Client: The target is a Clostridiales protein with an eL8/eL30/eS12/Gadd45 ribosomal protein domain: MLNEDKPYHLISLAYKGGNLVTGTELCRSAISKGKAKLVLLSGDCSDNTRKLFTDKCLHKGIPIRIFGTKSRLGRAVGKVDRAVAAVLDEGFSREILKLIDT

The starting nanobody, numbered sequentially along its chain, is: QVKLQESGGGLVQPGGSLRLSCASSVPISLFISMGWYRQAPGKQRELVAGISVLGTTRYADSVKGRFTISRDDAKNTVFLQMNSLTTEDTAVYYCNAALGAGPDGVYYWGQGTQVTVSS

Modelled complex:
């Protein structure tokens, strides 16, 4: 497995276990309710989506990372293109960050 | 709103030292990397030093061995220790913070602090 694929493997596991949500509305809700532990933003998302989530996460003190593509995130969660995901579990959050921040 | 505020610039003689600070209005642990860039009059802005959230550093060749970047997460501050300064180090120094790399990244910039190395 290529290093670039390792974060998406954990994203898939988090999604299957109910520890990750995707989509603009669910992620905004998870951030507002304090459930989001990490937000993942695809690099090819719209400028509006990028600004919305970066502003919201930095205001709330929630880690956010921009990497990869909408197509790859969508595949990880069994959907078409996905611009954003929110990880709801601290353990998954920490492990995914380790892989991205290498 | 993210604010990065540089301080510690000023006038110094060749061979002298300065320590720059960059204070962040948000925890610096939220950024994947932070760093210092500089721009001298009539020149392009260039990377001076960077530090990742994991503590990995990198330096421009022109400053290796003389400058040291560090971070203090408890103070939300990144530092640049500048030793053995020469007139070629004269520039405005800018703090930078990033949430990603490349053209798709989100970058924040400070207003800059002037460093002048002169006899």
């Amino acid at each position: 497995m290529l290093n670039e694929d390792k974060p998406y493997h954990l994203i898939s596991l988090a999604y299957k276990g109910g520890n990750l949500v995707t989509g603009t509305e669910l992620c905004r809700s998870a951030i507002s309710k304090g459930k989001a532990k990490l937000v993942l933003l695809s690099g090819d998302c719209s400028d509006n989506t990028r600004k919305l989530f970066t502003d919201k996460c930095l205001h709330k003190g929630i880690p956010i990372r921009i990497f990869g593509t909408k197509s790859r995130l969508g595949r990880a969660v069994g959907k078409v293109d996905r611009a954003v995901a929110a990880v709801l579990d601290e353990g998954f959050s920490r492990e995914i960050l380790k892989l991205i921040d290498t | 709103q993210v604010k990065l505020q540089e301080s510690g610039g000023g006038l110094v003689q060749p061979g002298g030292s300065l320590r720059l600070s960059c204070a962040s209005s948000v925890p610096i642990s939220l950024f994947i990397s932070m760093g210092w860039y500089r721009q001298a009059p009539g020149k392009q802005r260039e990377l001076v030093a960077g530090i990742s959230v994991l503590g990995t550093t990198r330096y421009a060749d022109s400053v290796k061995g003389r400058f040291t970047i560090s971070r203090d997460d408890a103070k939300n501050t990144v530092f640049l220790q500048m030793n053995s300064l020469t007139t070629e180090d004269t520039a405005v120094y800018y703090c930078n913070a990033a949430l990603g790399a490349g053209p798709d990244g989100v970058y924040y910039w400070g207003q800059g602090t002037q460093v002048t190395v002169s006899s």

Where does it sit?

Consultant: Its CDR loops meet the target's Ile64–Ile66 strand, helical Arg50, Thr54 and Leu58, and Asp101 near the C-terminus. All structures and binding effects here are computed, not measured.

Client: Would a binder with isoleucine in place of Leu30 and arginine in place of Gly100 beat the start?

Consultant: Probably not; it should fall far short. Leu30 in CDR1 lies against target Leu58, Gly61 and Pro63, while Gly100 in CDR3 grazes target Ile66. The variant has no reliable pose, and either replacement could be responsible.

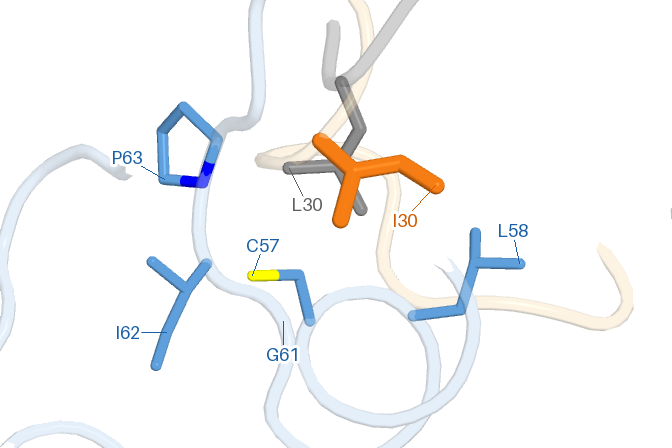
Isoleucine (orange) in place of Leu30 (gray), with target residues including Leu58, Gly61 and Pro63 in blue. Throughout, dashed lines are the polar contacts of just the one model drawn; the text counts only contacts that most of the models share.

Client: Consider threonine in place of Ser29 and alanine in place of Gly100. Do they raise, lower or preserve binding?

Consultant: They lower predicted binding. Both original residues only skim the target, at Arg65 and Ile66 respectively. The placement becomes uncertain, perhaps because these loops tolerate little added bulk.

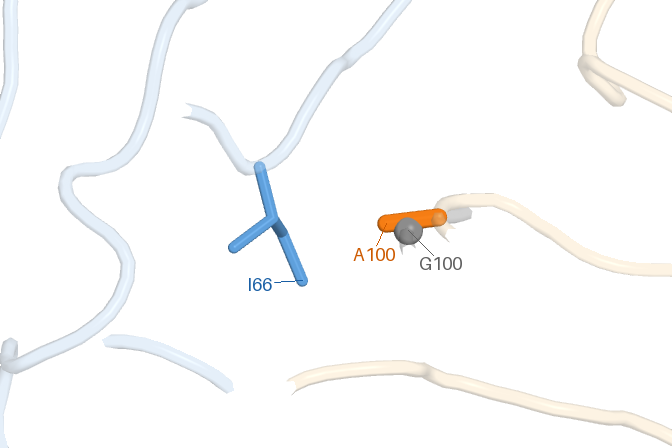
Alanine in place of Gly100, beside target Ile66.

Client: Are histidine in place of Gly100 and tyrosine in place of Val106 enhancing, neutral or detrimental?

Consultant: Detrimental, as modelled. Val106 fits against target Arg50 and Ile66. Two new rings may crowd CDR3, but no dependable pose emerges to confirm that.

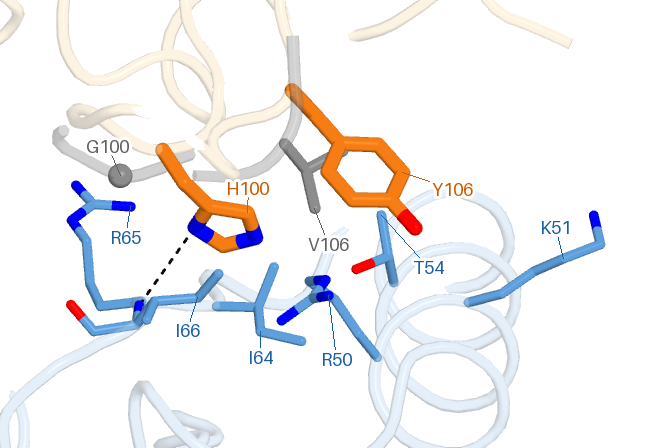
Histidine in place of Gly100 and tyrosine in place of Val106, near target Arg50 and Ile66.

Client: Would phenylalanine in place of both Ser29 and Leu54 be preferred?

Consultant: No, the start is predicted to bind better. Leu54 in CDR2 rests on target Asp101, but the variant's position is unresolved, so contacts cannot explain the decline.

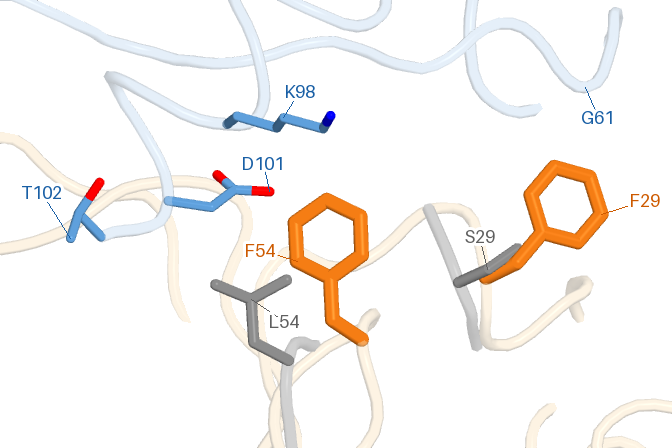
Phenylalanine in place of Ser29 and Leu54, near target Gly61, Lys98 and Asp101.

Client: Would glycine in place of Ser29 and arginine in place of Ile32 outdo the start?

Consultant: Most likely yes, by a wide margin. Ile32 simply leans on target Arg65 and Asp101. Arg32 keeps the Arg65 contact, forms a salt bridge with Asp101 and hydrogen-bonds to the target's Ile100 backbone. Gly29 makes no lasting contact, though it could help the loop bend. This design becomes the current lead.

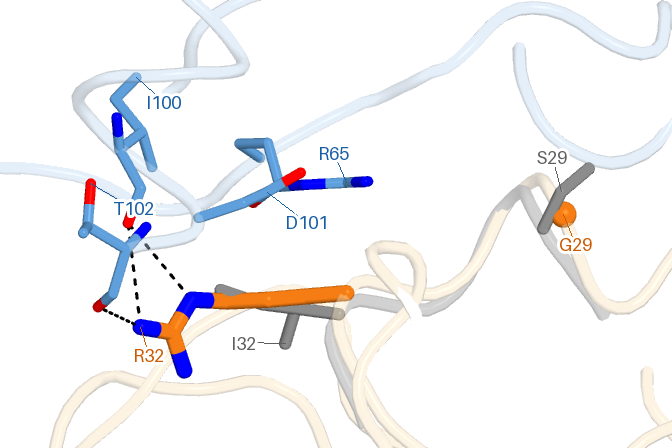
Glycine in place of Ser29 and arginine in place of Ile32, near target Arg65, Ile100 and Asp101.

Client: What does threonine in place of Val53 do to binding?

Consultant: It raises predicted binding. Threonine is valine's size, but its hydroxyl hydrogen-bonds to target Asp101, which valine only touches. The binder's Phe31 gains a backbone hydrogen bond to target Arg65, although Arg32 loses its salt bridge. Thr53 joins the current lead.

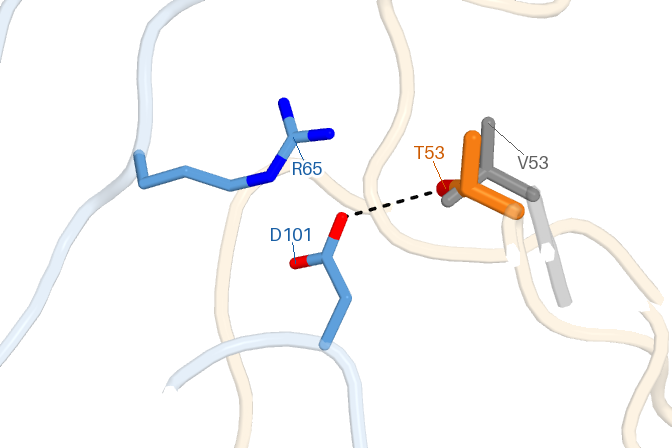
Threonine in place of Val53, near target Arg65 and Asp101.

Client: How would you classify phenylalanine in place of Leu54 with valine in place of Ala101?

Consultant: Neutral in the prediction. The ring extends contact from target Asp101 to Leu97 and Lys98, without evident benefit. The binder's position 101 has no consistent contact either way.

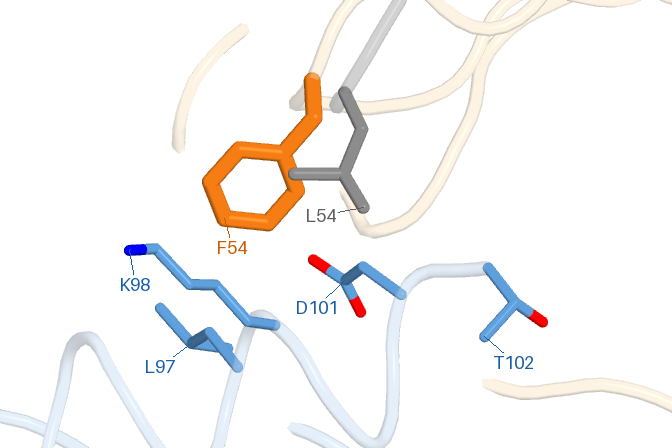
Phenylalanine in place of Leu54, near target Leu97, Lys98 and Asp101.

Client: Is arginine in place of Gly105 preferable to the current lead?

Consultant: No; neither is expected to bind better. Glycine brushes target Ile66, whereas arginine presses against it and hydrogen-bonds to the target's Gly43 backbone. The binder's Phe31 and Tyr107 gain contacts, but its Asp104 releases target Gly43 and Arg50, and its Leu99 leaves target Leu58. The changes seem to cancel.

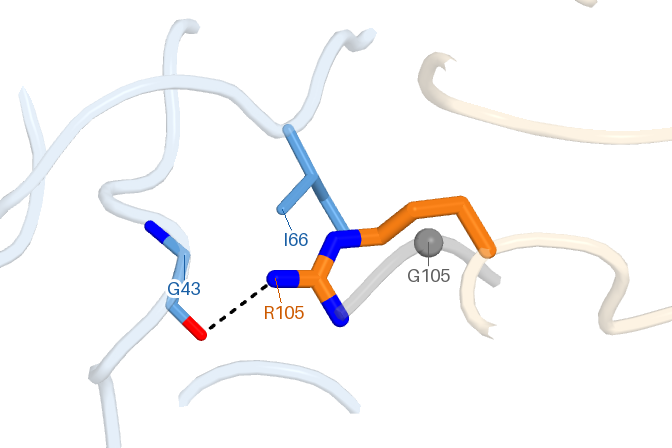
Arginine in place of Gly105, near target Gly43 and Ile66.

Client: Would phenylalanine in place of Leu54 and glycine in place of Asp104 beat the current lead?

Consultant: Probably not; they should be even. Phe54 again reaches target Leu97 and Lys98. Gly104 gives up touching target Gly43 but keeps the backbone hydrogen bond to target Arg50, suggesting the acidic side chain is dispensable.

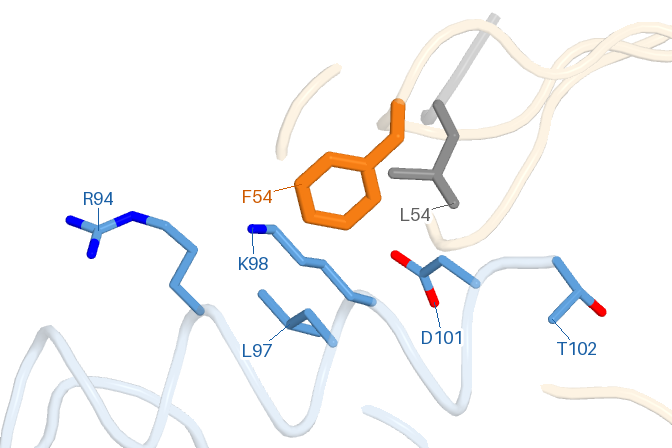
Phenylalanine in place of Leu54, near target Arg94, Leu97, Lys98 and Asp101.

Client: Consider histidine in place of Thr53 and phenylalanine in place of Leu54. Which way does binding move?

Consultant: Upward, by prediction. His53 retains the hydrogen bond to target Asp101 and adds packing there, while Phe54 covers target Leu97, Lys98 and Asp101. Phe54 brings no gain in earlier pairings, so histidine or the combination probably matters. Both enter the current lead.

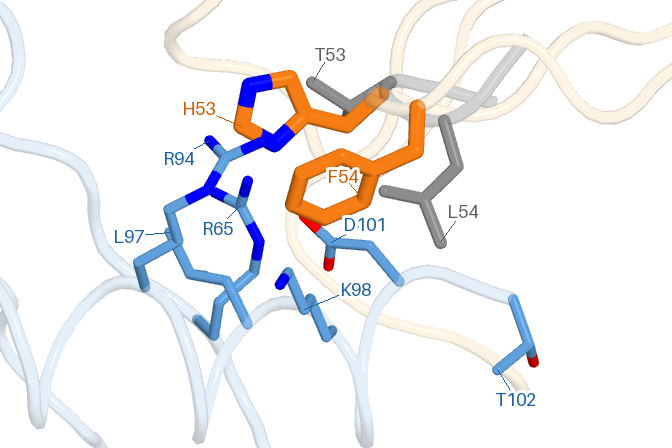
Histidine in place of Thr53 and phenylalanine in place of Leu54, near target Leu97, Lys98 and Asp101.

Client: How do valine in place of His53 and alanine in place of Phe54 rate?

Consultant: Detrimental to computed affinity. Valine touches target Asp101 but cannot hydrogen-bond through its side chain, and alanine loses the ring's contacts with the target helix.

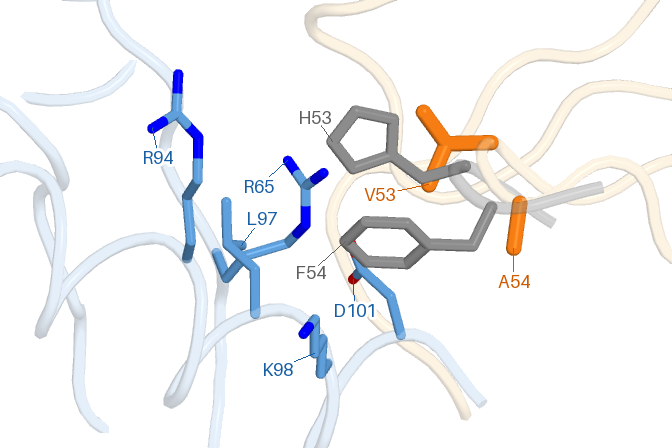
Valine in place of His53 and alanine in place of Phe54, near target Leu97, Lys98 and Asp101.

Client: Would you prefer arginine in place of Ser52 with methionine in place of Asp104?

Consultant: No, the current lead should bind better. Ser52 hardly reaches target Asp101 and Thr102; arginine hydrogen-bonds to the Thr102 backbone. Met104 keeps aspartate's contacts, so the contacts leave this decline unexplained.

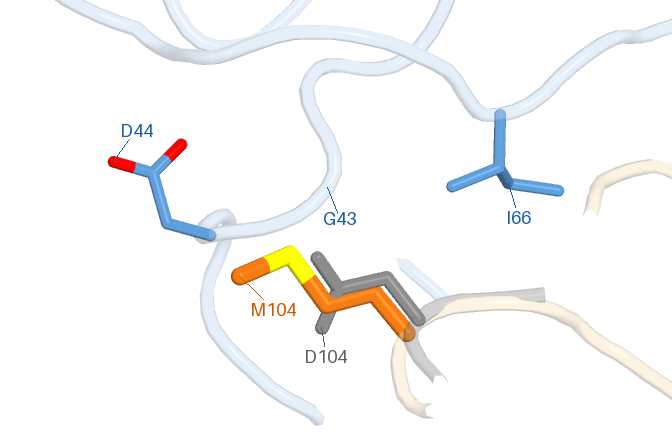
Methionine in place of Asp104, near target Gly43, Asp44 and Ile66.

Client: Would aspartate in place of Phe31 surpass the current lead?

Consultant: Probably not; it should trail badly. Phe31 hydrogen-bonds to target Arg65 through its backbone, which aspartate could also do, yet no trustworthy pose remains. The ring may support CDR1's shape.

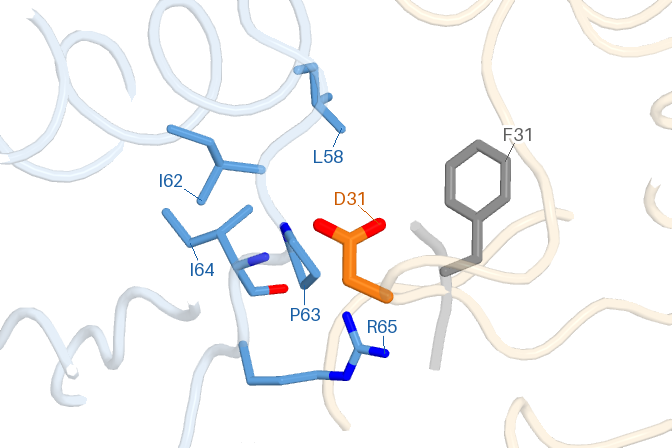
Aspartate in place of Phe31, overlaid on the current lead's pose, near target Pro63 and Arg65.

Client: Do asparagine in place of Gly100 and serine in place of Asp104 raise, lower or preserve binding?

Consultant: They are predicted to lower it. Asn100 sits more firmly on target Ile66, but the binder's Leu99 loses target Leu58 and Ile66. Ser104 drops the backbone bond to target Arg50. CDR3 apparently shifts.

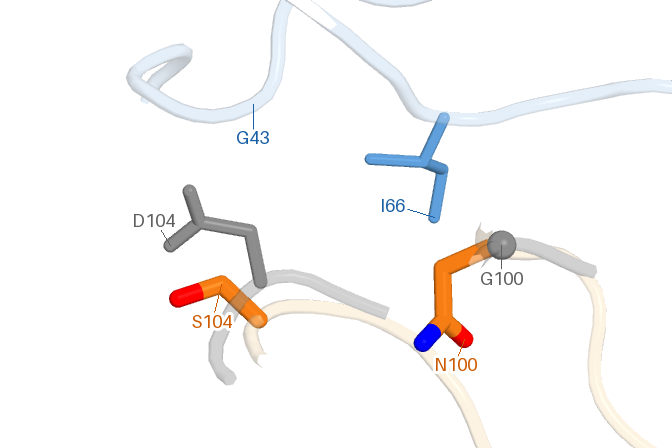
Asparagine in place of Gly100 and serine in place of Asp104, near target Gly43 and Ile66.

Client: How would you class valine in place of Gly29 with glutamate in place of Val106?

Consultant: Strongly detrimental, as modelled. Position 29 still only skims target Arg65. Glu106 largely withdraws from target Arg50 and Ile66, while the binder's Leu99 and Tyr108 lose target Leu58. Despite the nearby arginine, this spot seems to suit a nonpolar side chain.

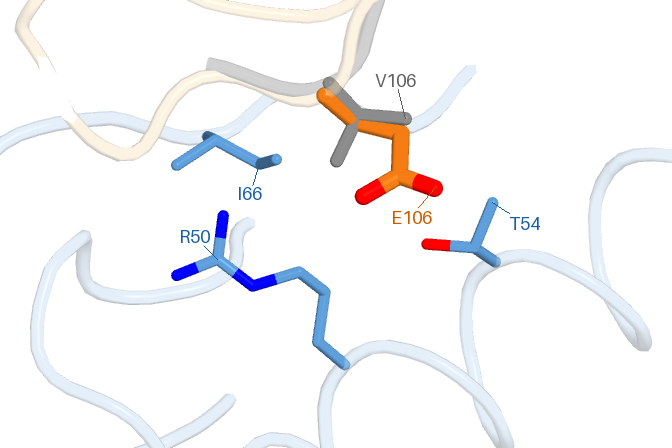
Glutamate in place of Val106, near target Arg50, Thr54 and Ile66.

Client: Are phenylalanine in place of Leu30 and tyrosine in place of Asp104 preferable?

Consultant: No, the current lead is expected to bind far better. Phe30 trades the target's Gly61–Pro63 loop for Ile64, and Tyr104 reaches target Asp44 but loses the Arg50 bond. The binder's Phe31 bond and other contacts with target Leu58 also disappear, suggesting that added bulk displaces the loops.

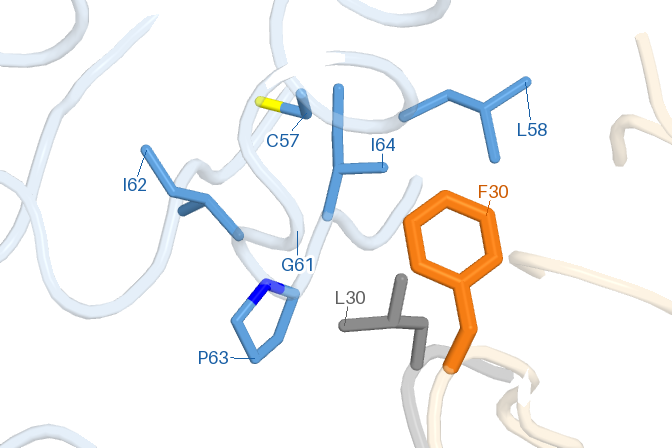
Phenylalanine in place of Leu30, near target Leu58, Pro63 and Ile64.

Client: Would lysine in place of Phe31 beat the current lead?

Consultant: Probably not; it should fall far short. The pose with the backbone bond to target Arg65 gives way to no clear placement. Both charges fare badly here, pointing to loss of the hydrophobic ring.

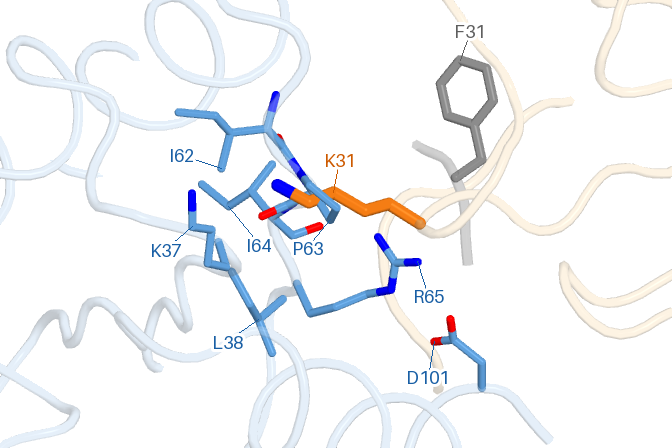
Lysine in place of Phe31, overlaid on the current lead's pose, near target Pro63, Arg65 and Asp101.

Client: Consider isoleucine in place of Leu30 and proline in place of Leu99. What happens to binding?

Consultant: Predicted binding drops sharply, with no settled pose. Both leucines cover target Leu58, and Leu99 also pairs its backbone with target Ile66. Proline lacks an amide hydrogen and could disrupt that pairing, though Ile30 may share the blame.

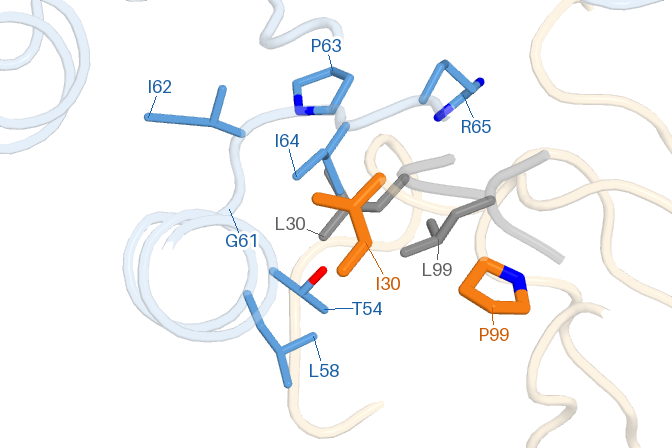
Isoleucine in place of Leu30 and proline in place of Leu99, near target Leu58, Pro63 and Ile64.

Client: Are valine in place of Ala101 and glutamate in place of Asp104 enhancing, neutral or detrimental?

Consultant: Neutral, by prediction. Valine, like alanine, just grazes target Ile66, and glutamate preserves aspartate's contacts with target Gly43 and Arg50. The current lead stands.

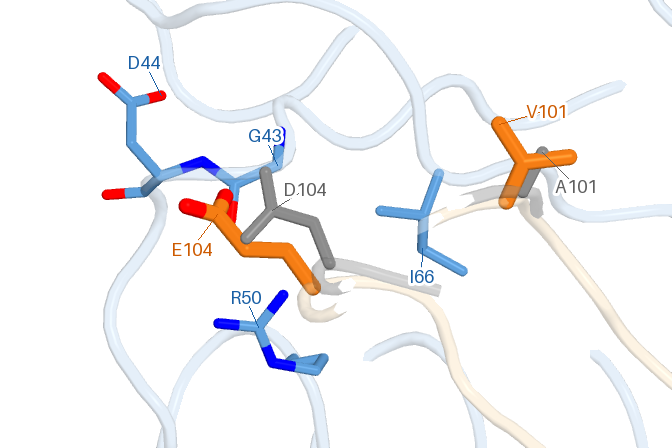
Valine in place of Ala101 and glutamate in place of Asp104, near target Gly43, Arg50 and Ile66.

Client: Which design is best overall?

Consultant: The one carrying Gly29, Arg32, His53 and Phe54, confidently placed and predicted to bind far better than the start: QVKLQESGGGLVQPGGSLRLSCASSVPIGLFRSMGWYRQAPGKQRELVAGISHFGTTRYADSVKGRFTISRDDAKNTVFLQMNSLTTEDTAVYYCNAALGAGPDGVYYWGQGTQVTVSS

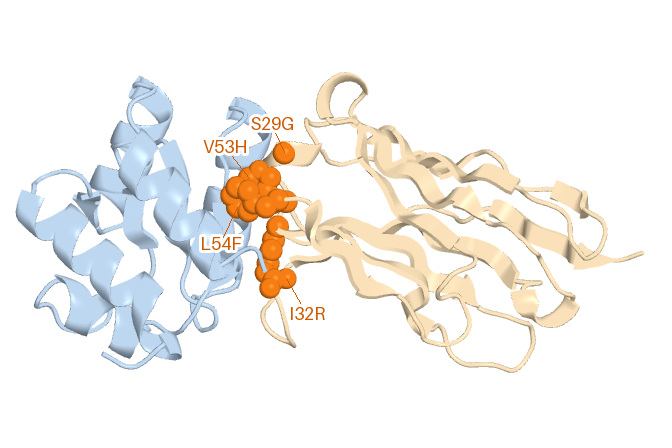
The final complex, with the target pale blue, the binder pale orange and side chains differing from the start as orange spheres.

Client: What does this target want from a binder?

Consultant: The predictions favor a nonpolar core: binder Leu30, Leu99 and Tyr108 around target Leu58, and Val106 against target Arg50 and Ile66. Backbone hydrogen bonds from binder positions 30, 31 and 99 hold the target strand at Arg65 and Ile66. Around target Ile100 and Asp101, they favor hydrogen-bond donors, the binder's Arg32 and His53, with Phe54 on the adjoining helix.

Binder positions 101 and 104 allow some variation, provided 104 keeps its backbone bond to target Arg50. Avoid charge in place of Phe31. Also be wary of replacing Leu30, Leu99 or Val106, or enlarging Gly29 or Gly100, though that evidence comes only from paired replacements.